Editing an antibody Fv against ferrous iron transport protein A

The target was ferrous iron transport protein A from Anaerostipes.

Target sequence: MCIKIRLSEMEPDSQGRISEIIMEEKKERRLLDLGFTEGTKITCIGESFFGSPKAYRIRGAVIALRTSDAGKIYVEMEEKE

Starting Fv, heavy chain (HC) and light chain (LC), each numbered sequentially: VH: QVQLVQSGAEVKKPGSSVKVSCKASGGLIINFAISWVRQAPGQGLEWMGWIESFLGNTNYAQKFQGRVIITADESSNTAYMELNSLKSEDTAVYYCAKVGNVIGLEGSAEEELNTVIWGQGTMVTVSS VL: DIVLTQTPLSLPVSLGDQASISCRSSQSLLSSNGNNFLHWYLQKPGQSPKLLIYKGSNRYSGVPDRFSGSGSGTDFTLKISRVEAEDLGVYFCSQTLNDNTRTFGAGTKLELK

Predicted structure:
Amino acid sequence: MCIKIRLSEMEPDSQGRISEIIMEEKKERRLLDLGFTEGTKITCIGESFFGSPKAYRIRGAVIALRTSDAGKIYVEMEEKE
Amino acid sequence: QVQLVQSGAEVKKPGSSVKVSCKASGGLIINFAISWVRQAPGQGLEWMGWIESFLGNTNYAQKFQGRVIITADESSNTAYMELNSLKSEDTAVYYCAKVGNVIGLEGSAEEELNTVIWGQGTMVTVSS
Amino acid sequence: DIVLTQTPLSLPVSLGDQASISCRSSQSLLSSNGNNFLHWYLQKPGQSPKLLIYKGSNRYSGVPDRFSGSGSGTDFTLKISRVEAEDLGVYFCSQTLNDNTRTFGAGTKLELK
Repeated sequence: MCIKIRLSEMEPDSQGRISEIIMEEKKERRLLDLGFTEGTKITCIGESFFGSPKAYRIRGAVIALRTSDAGKIYVEMEEKE
Repeated sequence: QVQLVQSGAEVKKPGSSVKVSCKASGGLIINFAISWVRQAPGQGLEWMGWIESFLGNTNYAQKFQGRVIITADESSNTAYMELNSLKSEDTAVYYCAKVGNVIGLEGSAEEELNTVIWGQGTMVTVSS
Repeated sequence: DIVLTQTPLSLPVSLGDQASISCRSSQSLLSSNGNNFLHWYLQKPGQSPKLLIYKGSNRYSGVPDRFSGSGSGTDFTLKISRVEAEDLGVYFCSQTLNDNTRTFGAGTKLELK
């Protein structure tokens, strides 16, 4: 069973798949160009000591997103218990 | 390595405006987040706002909302901070600072997220 | 905005003394995840600030263990167990609770008697 959370809520070393982006058209297009497409695997790999931004690995690239932007991207996580 | 070089010192009259530049080398400004911080003589640090050009984000501290404009120009690889309606209490050294890369983190994510590169500072003096 | 109040503003010491600096926040800096988003910096004359302690109590890489941070919520303390000459300067607390905005305390000048 999968649960849907905001990308900003992913913990370090957790993995999910892009479900939805709810952002302004220009921001969404920019993320789509980087591979933020539905079903694409994304992993949280780090968090700033200051709480924002967080670093993610997607399609072999590493991208840091501020929490306010990551909070507008939804991911599906596999529920394992 | 990334370096940030700011424009030179300025003397301004109350009620005027100042625009400080922050030119990046060793990296592309579209890939950075740039913060602006000031420090009045003998005083603490005061965060003014930041810009992240990759997704077009700009945020300002409430104290400066309406008076500050932070921009970036990709073609000149330069960030700018403009402060309007200057008062004597705006006399300060103004710094730009890069906080990590947005795209293409080179080291470990933890190191890149938390390393700050500062400009040399720009003294702005507001006097009548 | 969140206001940070540092005490004392000036702290004269002799080398080898213990030093203690307080930072009080107008709002709790404890996040829902259990992190205190309060950080300590040292600024030496003519230099940019350098991070010493993050999230209340964590020493940044390369920071000597004579520096320690403690506290939670609204009350935080930075301690230096044995002050050395290289520790002189101005110490600032800073908070990052909300949306990448920051505030700083007014600073505490650690100086020789």

All structures and outcomes here were predicted computationally, without experimental checks.

Step 1. The predicted verdict on HC L55P+N101R+A109E was reduced binding. In CDR-H2, HC L55 had rested against target K27, L31 and D69; proline kept the first two and reached M23 and R30, but left D69. In CDR-H3, HC R101 only grazed the target, while HC E109 met target I45. The contacts did not clearly explain the decline.

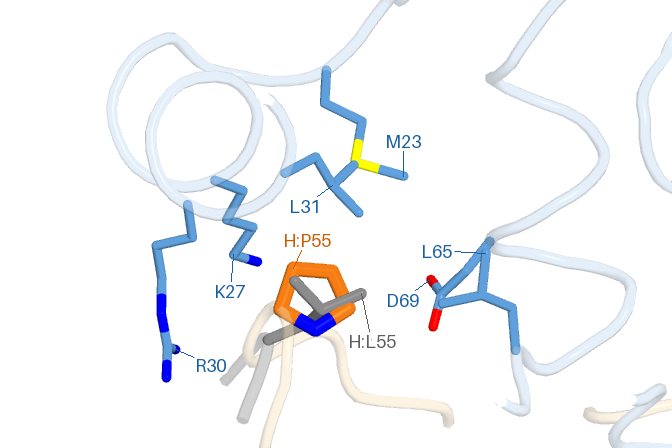
HC L55P near target M23, K27, R30, L31 and D69, with the old side chain gray, the new one orange and target residues blue. Each close-up shows one of several predicted models, with close polar atoms joined by dashes; the description keeps to bonds found in a majority of the models.

Step 2. HC N101T+LC N100Y left predicted binding about as it was. Threonine, like asparagine, only brushed target A64. In CDR-L3, tyrosine exchanged a faint contact with target R66 for packing against S68, without evident benefit. The starting design was kept.

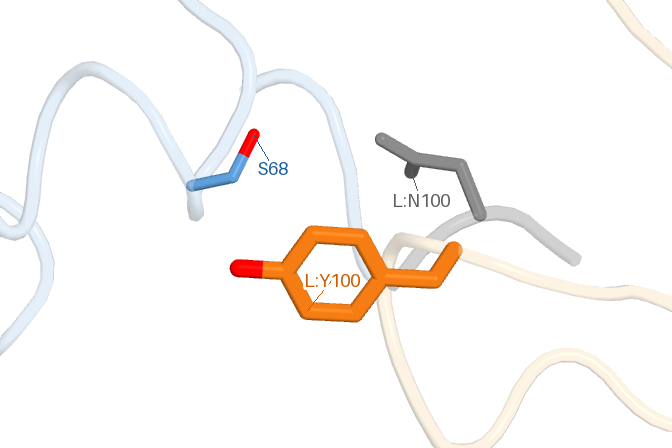
LC N100Y near target S68, with the old binder overlaid on the new pose.

Step 3. With HC L55W+L113H+LC T96Y, the Fv was predicted to bind much like the best design so far. Tryptophan spread across target L31, L34, I63 and L65, but left K27 and D69. HC H113 traded several packing contacts for an interaction with target V62, and LC Y96 lost threonine's hydrogen bond to the target F50 backbone. Gains and losses may have cancelled, and nothing was retained.

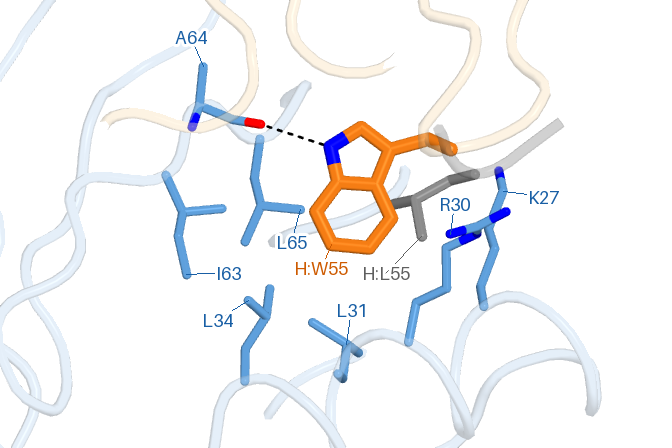
HC L55W among target K27, R30, L31, L34, I63, A64 and L65.

Step 4. The HC N57Y+L105I+LC N100A variant was a worse predicted binder than the best design so far. HC N57, in CDR-H2, had hydrogen-bonded to target K27 and D69, whereas tyrosine merely skimmed K27. The other positions had made only marginal contacts, so losing the compact amide was the likeliest cause.

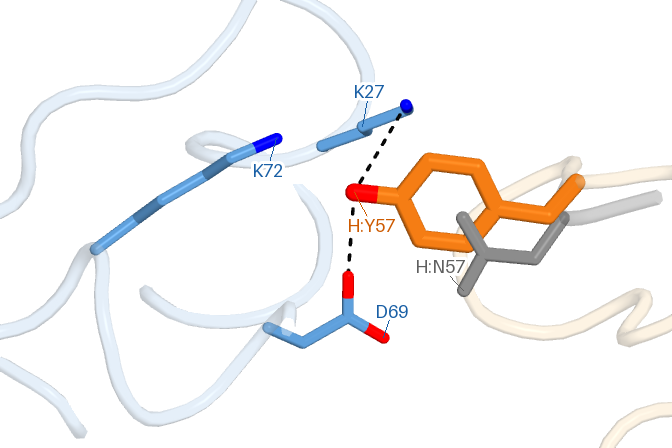
HC N57Y near target K27, D69 and K72.

Step 5. For HC V99N+G100R, the computed verdict was improved binding. Neither CDR-H3 position had touched the target consistently. Asparagine now lay against target F50, and arginine lightly contacted the surrounding loop. Elsewhere, HC E52 escaped the like charge of target D69 and formed a salt bridge with R66, while HC E106 made a backbone hydrogen bond with target G60. The benefit may thus have been partly indirect. Both edits were carried forward.

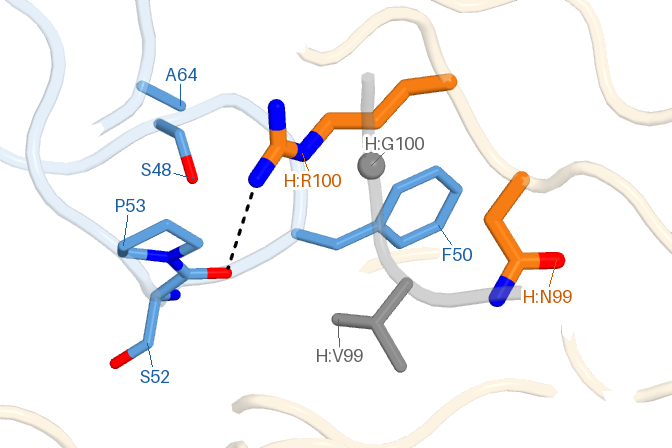
HC V99N+G100R near target S48, F50, S52, P53 and A64.

Step 6. HC F54A+LC Y54R+D99N greatly weakened predicted binding. The CDR-H2 ring of HC F54 had covered target R30, L34 and I63, a largely hydrophobic patch that alanine could not fill. LC N99 lacked the charge for aspartate's salt bridge to target R66, although framework residue LC R54 still contacted target F49. The pose shifted, and either loss could have contributed.

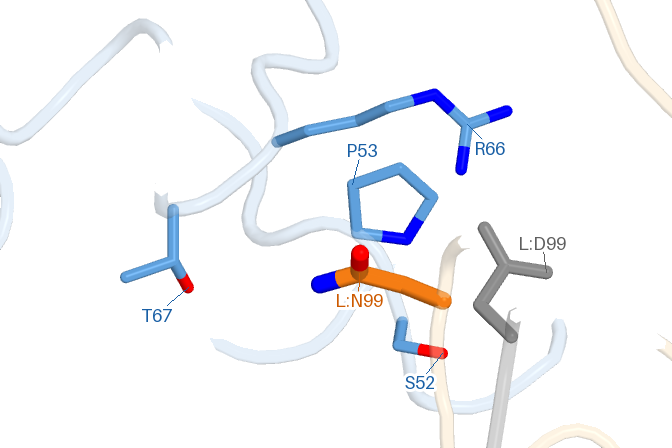
LC D99N near target S52, P53, R66 and T67.

Step 7. With LC N33E+N98D+D99E, the Fv was predicted to bind more tightly. In CDR-L1, LC E33 reached target P12 and G46 and hydrogen-bonded to the E47 backbone, despite their like charges. In CDR-L3, LC D98 only brushed target S52, while LC E99 gave up the R66 salt bridge for packing and hydrogen bonds at target R66 and T67. Longer side chains plausibly helped at both sites. This became the best design so far.

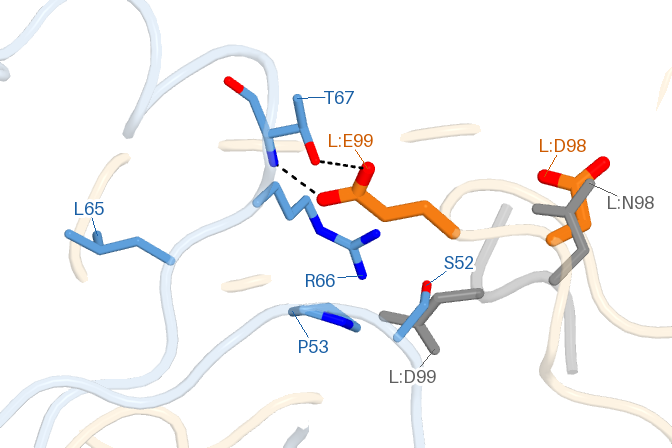
LC N98D+D99E near target S52, P53, L65, R66 and T67.

Step 8. The HC F54S+A109V+LC E99Q variant was a far worse predicted binder than the best design so far. Glutamine preserved hydrogen bonds to target R66 and T67, and HC 109 remained out of steady contact. Small, polar serine abandoned target L34 and I63, again pointing to the missing ring.

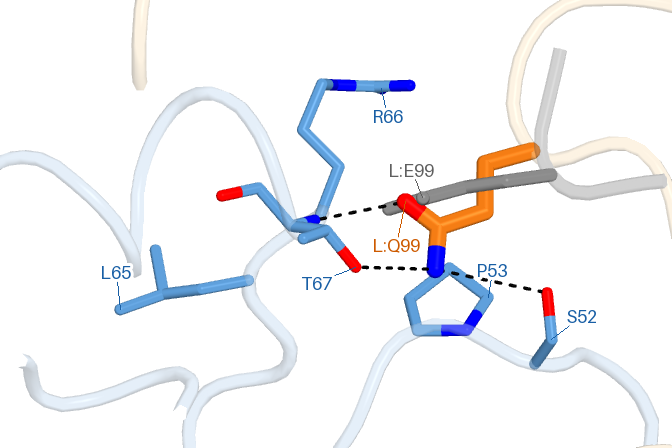
LC E99Q near target S52, P53, L65, R66 and T67.

Step 9. The modelled verdict on HC V102N+A109P was reduced binding. HC N102 kept valine's backbone pairing with target A64, and proline made no steady contact. However, HC E52 lost its packing on target R66 and approached the like-charged D69. The edits may have disturbed CDR-H3, since the direct contacts explained little.

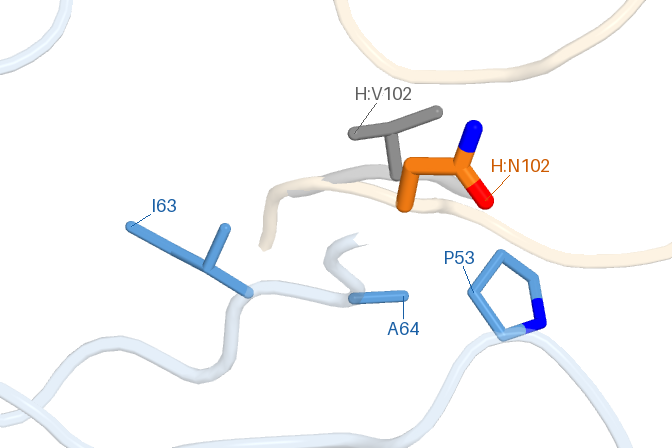
HC V102N near target P53, I63 and A64.

Step 10. HC W50F+E106D+LC E99Q left computed binding essentially unchanged and was not adopted. In CDR-H2, phenylalanine lay against target R66 as tryptophan had. HC D106 preserved the salt bridge to target R57, and LC Q99 still hydrogen-bonded to target R66 and T67. This tolerance of glutamine strengthened the case against HC F54S in step 8.

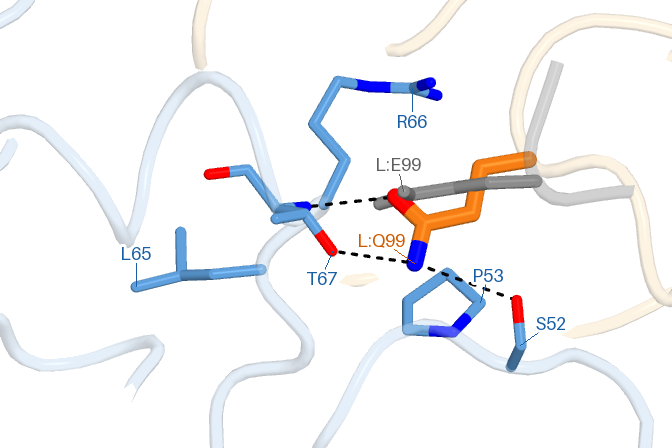
LC E99Q beside target S52, P53, L65, R66 and T67.

Step 11. With LC E33D+E99D, the Fv was predicted to bind more loosely. Both edits preserved charge but shortened the side chain. LC D33 lost target P12, G46 and the backbone hydrogen bond, yet remained near negatively charged E47. LC D99 regained the salt bridge to target R66 but lost T67. Reach appeared to matter at one or both positions.

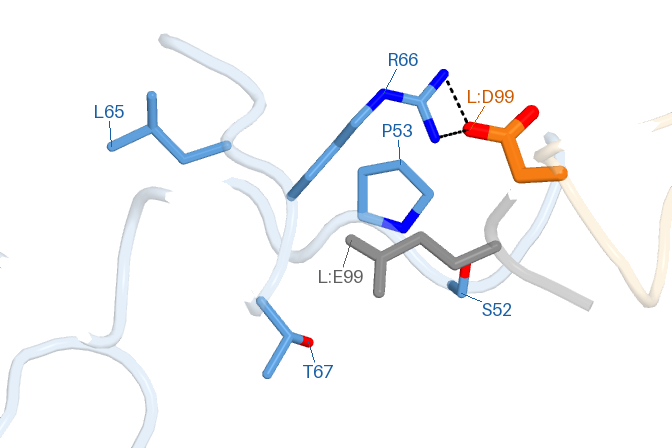
LC E99D near target S52, P53, L65, R66 and T67.

Step 12. The HC F54M+E106R+LC N35Y variant was predicted to be a much poorer binder than the best design so far. Methionine retained only target L34 from the ring's patch. Reversing the charge at HC 106 removed the contacts with target R57 and G60, and LC Y35 replaced a hydrogen bond to target E47 with packing. HC V102 also lost its backbone pairing. No single edit could be blamed.

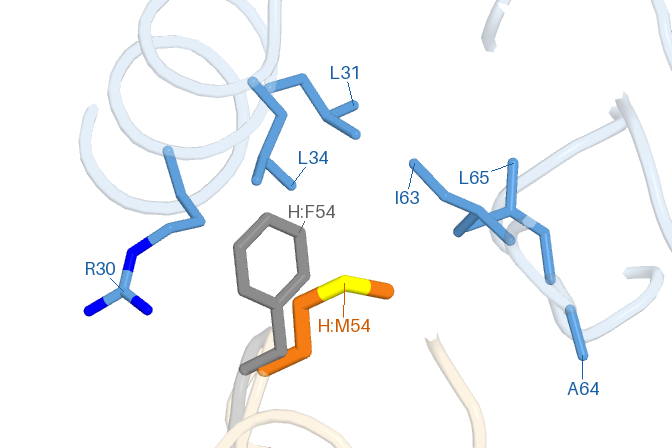
HC F54M near target R30, L31, L34, I63, A64 and L65.

Step 13. For LC H39S+Y54E+D98S, the predicted verdict was sharply reduced binding. LC H39 and LC Y54 had pressed against target F50 and F49, respectively, and none of the three replacements made steady contact. The pose moved, and HC E106 lost its salt bridge. Small or charged residues were probably poor partners for the exposed phenylalanines.

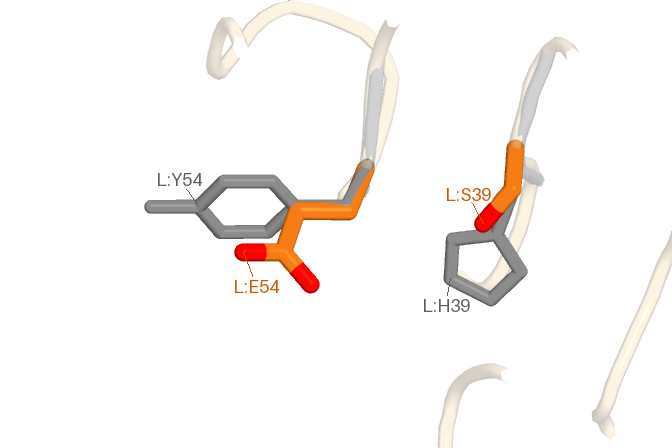
LC H39S+Y54E, with the old binder overlaid on the new pose and no target residue close enough to draw.

Step 14. HC A109M+LC S31K weakened predicted binding. Methionine only grazed target V62 and A64. In CDR-L1, serine had hydrogen-bonded to target E47, but lysine made no steady contact despite its complementary charge. Nearby LC E33 also lost its backbone hydrogen bond, suggesting that fit mattered more than charge here.

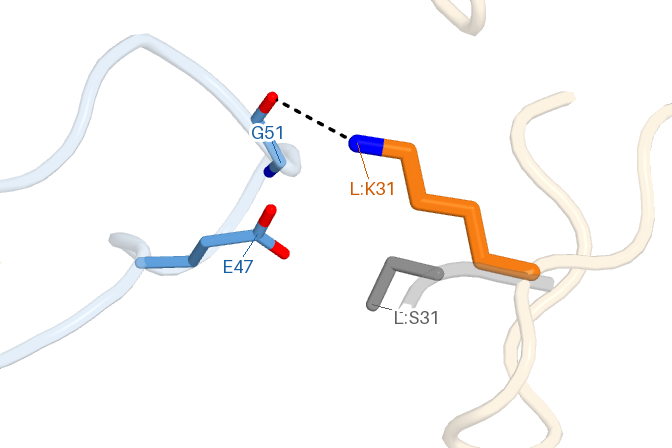
LC S31K near target E47 and G51.

Step 15. With HC E52Q+LC N100G+R102N, the Fv was expected to bind more loosely. All three positions lost contact with target R66. Removing LC R102 eliminated a like-charge pairing, but neutral HC Q52 forfeited a salt bridge, and LC E99 lost a backbone hydrogen bond. Those losses probably outweighed the relief.

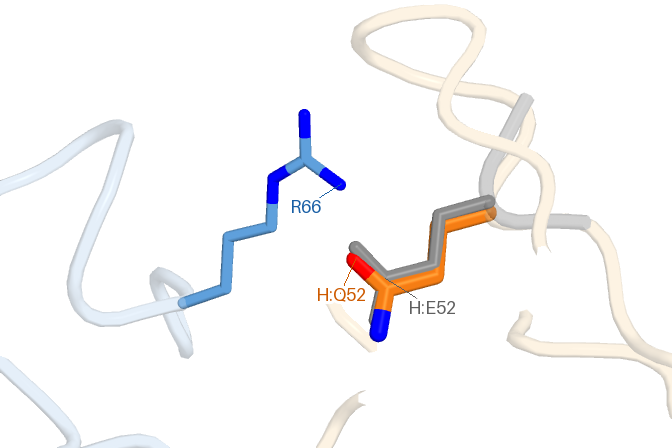
HC E52Q near target R66.

The best design overall came from step 7 and combined HC V99N+G100R with LC N33E+N98D+D99E. It was predicted to bind far better than the starting Fv, with a confidently modelled interface.

Final sequence: VH: QVQLVQSGAEVKKPGSSVKVSCKASGGLIINFAISWVRQAPGQGLEWMGWIESFLGNTNYAQKFQGRVIITADESSNTAYMELNSLKSEDTAVYYCAKNRNVIGLEGSAEEELNTVIWGQGTMVTVSS VL: DIVLTQTPLSLPVSLGDQASISCRSSQSLLSSEGNNFLHWYLQKPGQSPKLLIYKGSNRYSGVPDRFSGSGSGTDFTLKISRVEAEDLGVYFCSQTLDENTRTFGAGTKLELK

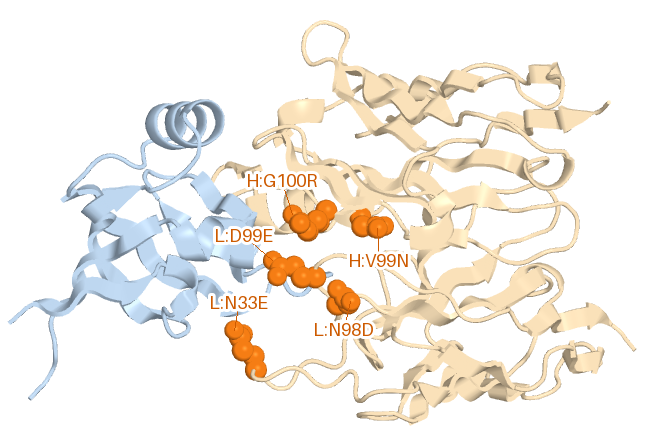
The final complex, with the target pale blue, the binder pale orange and side chains differing from the start shown as orange spheres.

Because edits came in groups, the preferences at individual positions remained inferences. The predictions favored aromatic cover in two places: HC F54 on target R30, L34 and I63, and LC H39 and LC Y54 against target F50 and F49, with HC N99 also meeting F50. Between these sites, CDR-H3 paired its backbone with target G60, V62 and A64, and arginine at HC 100 contacted target P53.

Around this core, the predictions favored acids at HC 52 and HC 106, facing target R66 and R57, and compact polar residues at HC 57 for target K27 and D69 and at LC 31 and LC 35 for target E47. Glutamate suited LC 33, while either glutamate or glutamine at LC 99 reached target T67. They argued against removing the interface rings, neutralizing or reversing the salt-bridging HC acids, shortening both LC glutamates, or replacing small hydrogen-bonding side chains with bulky ones.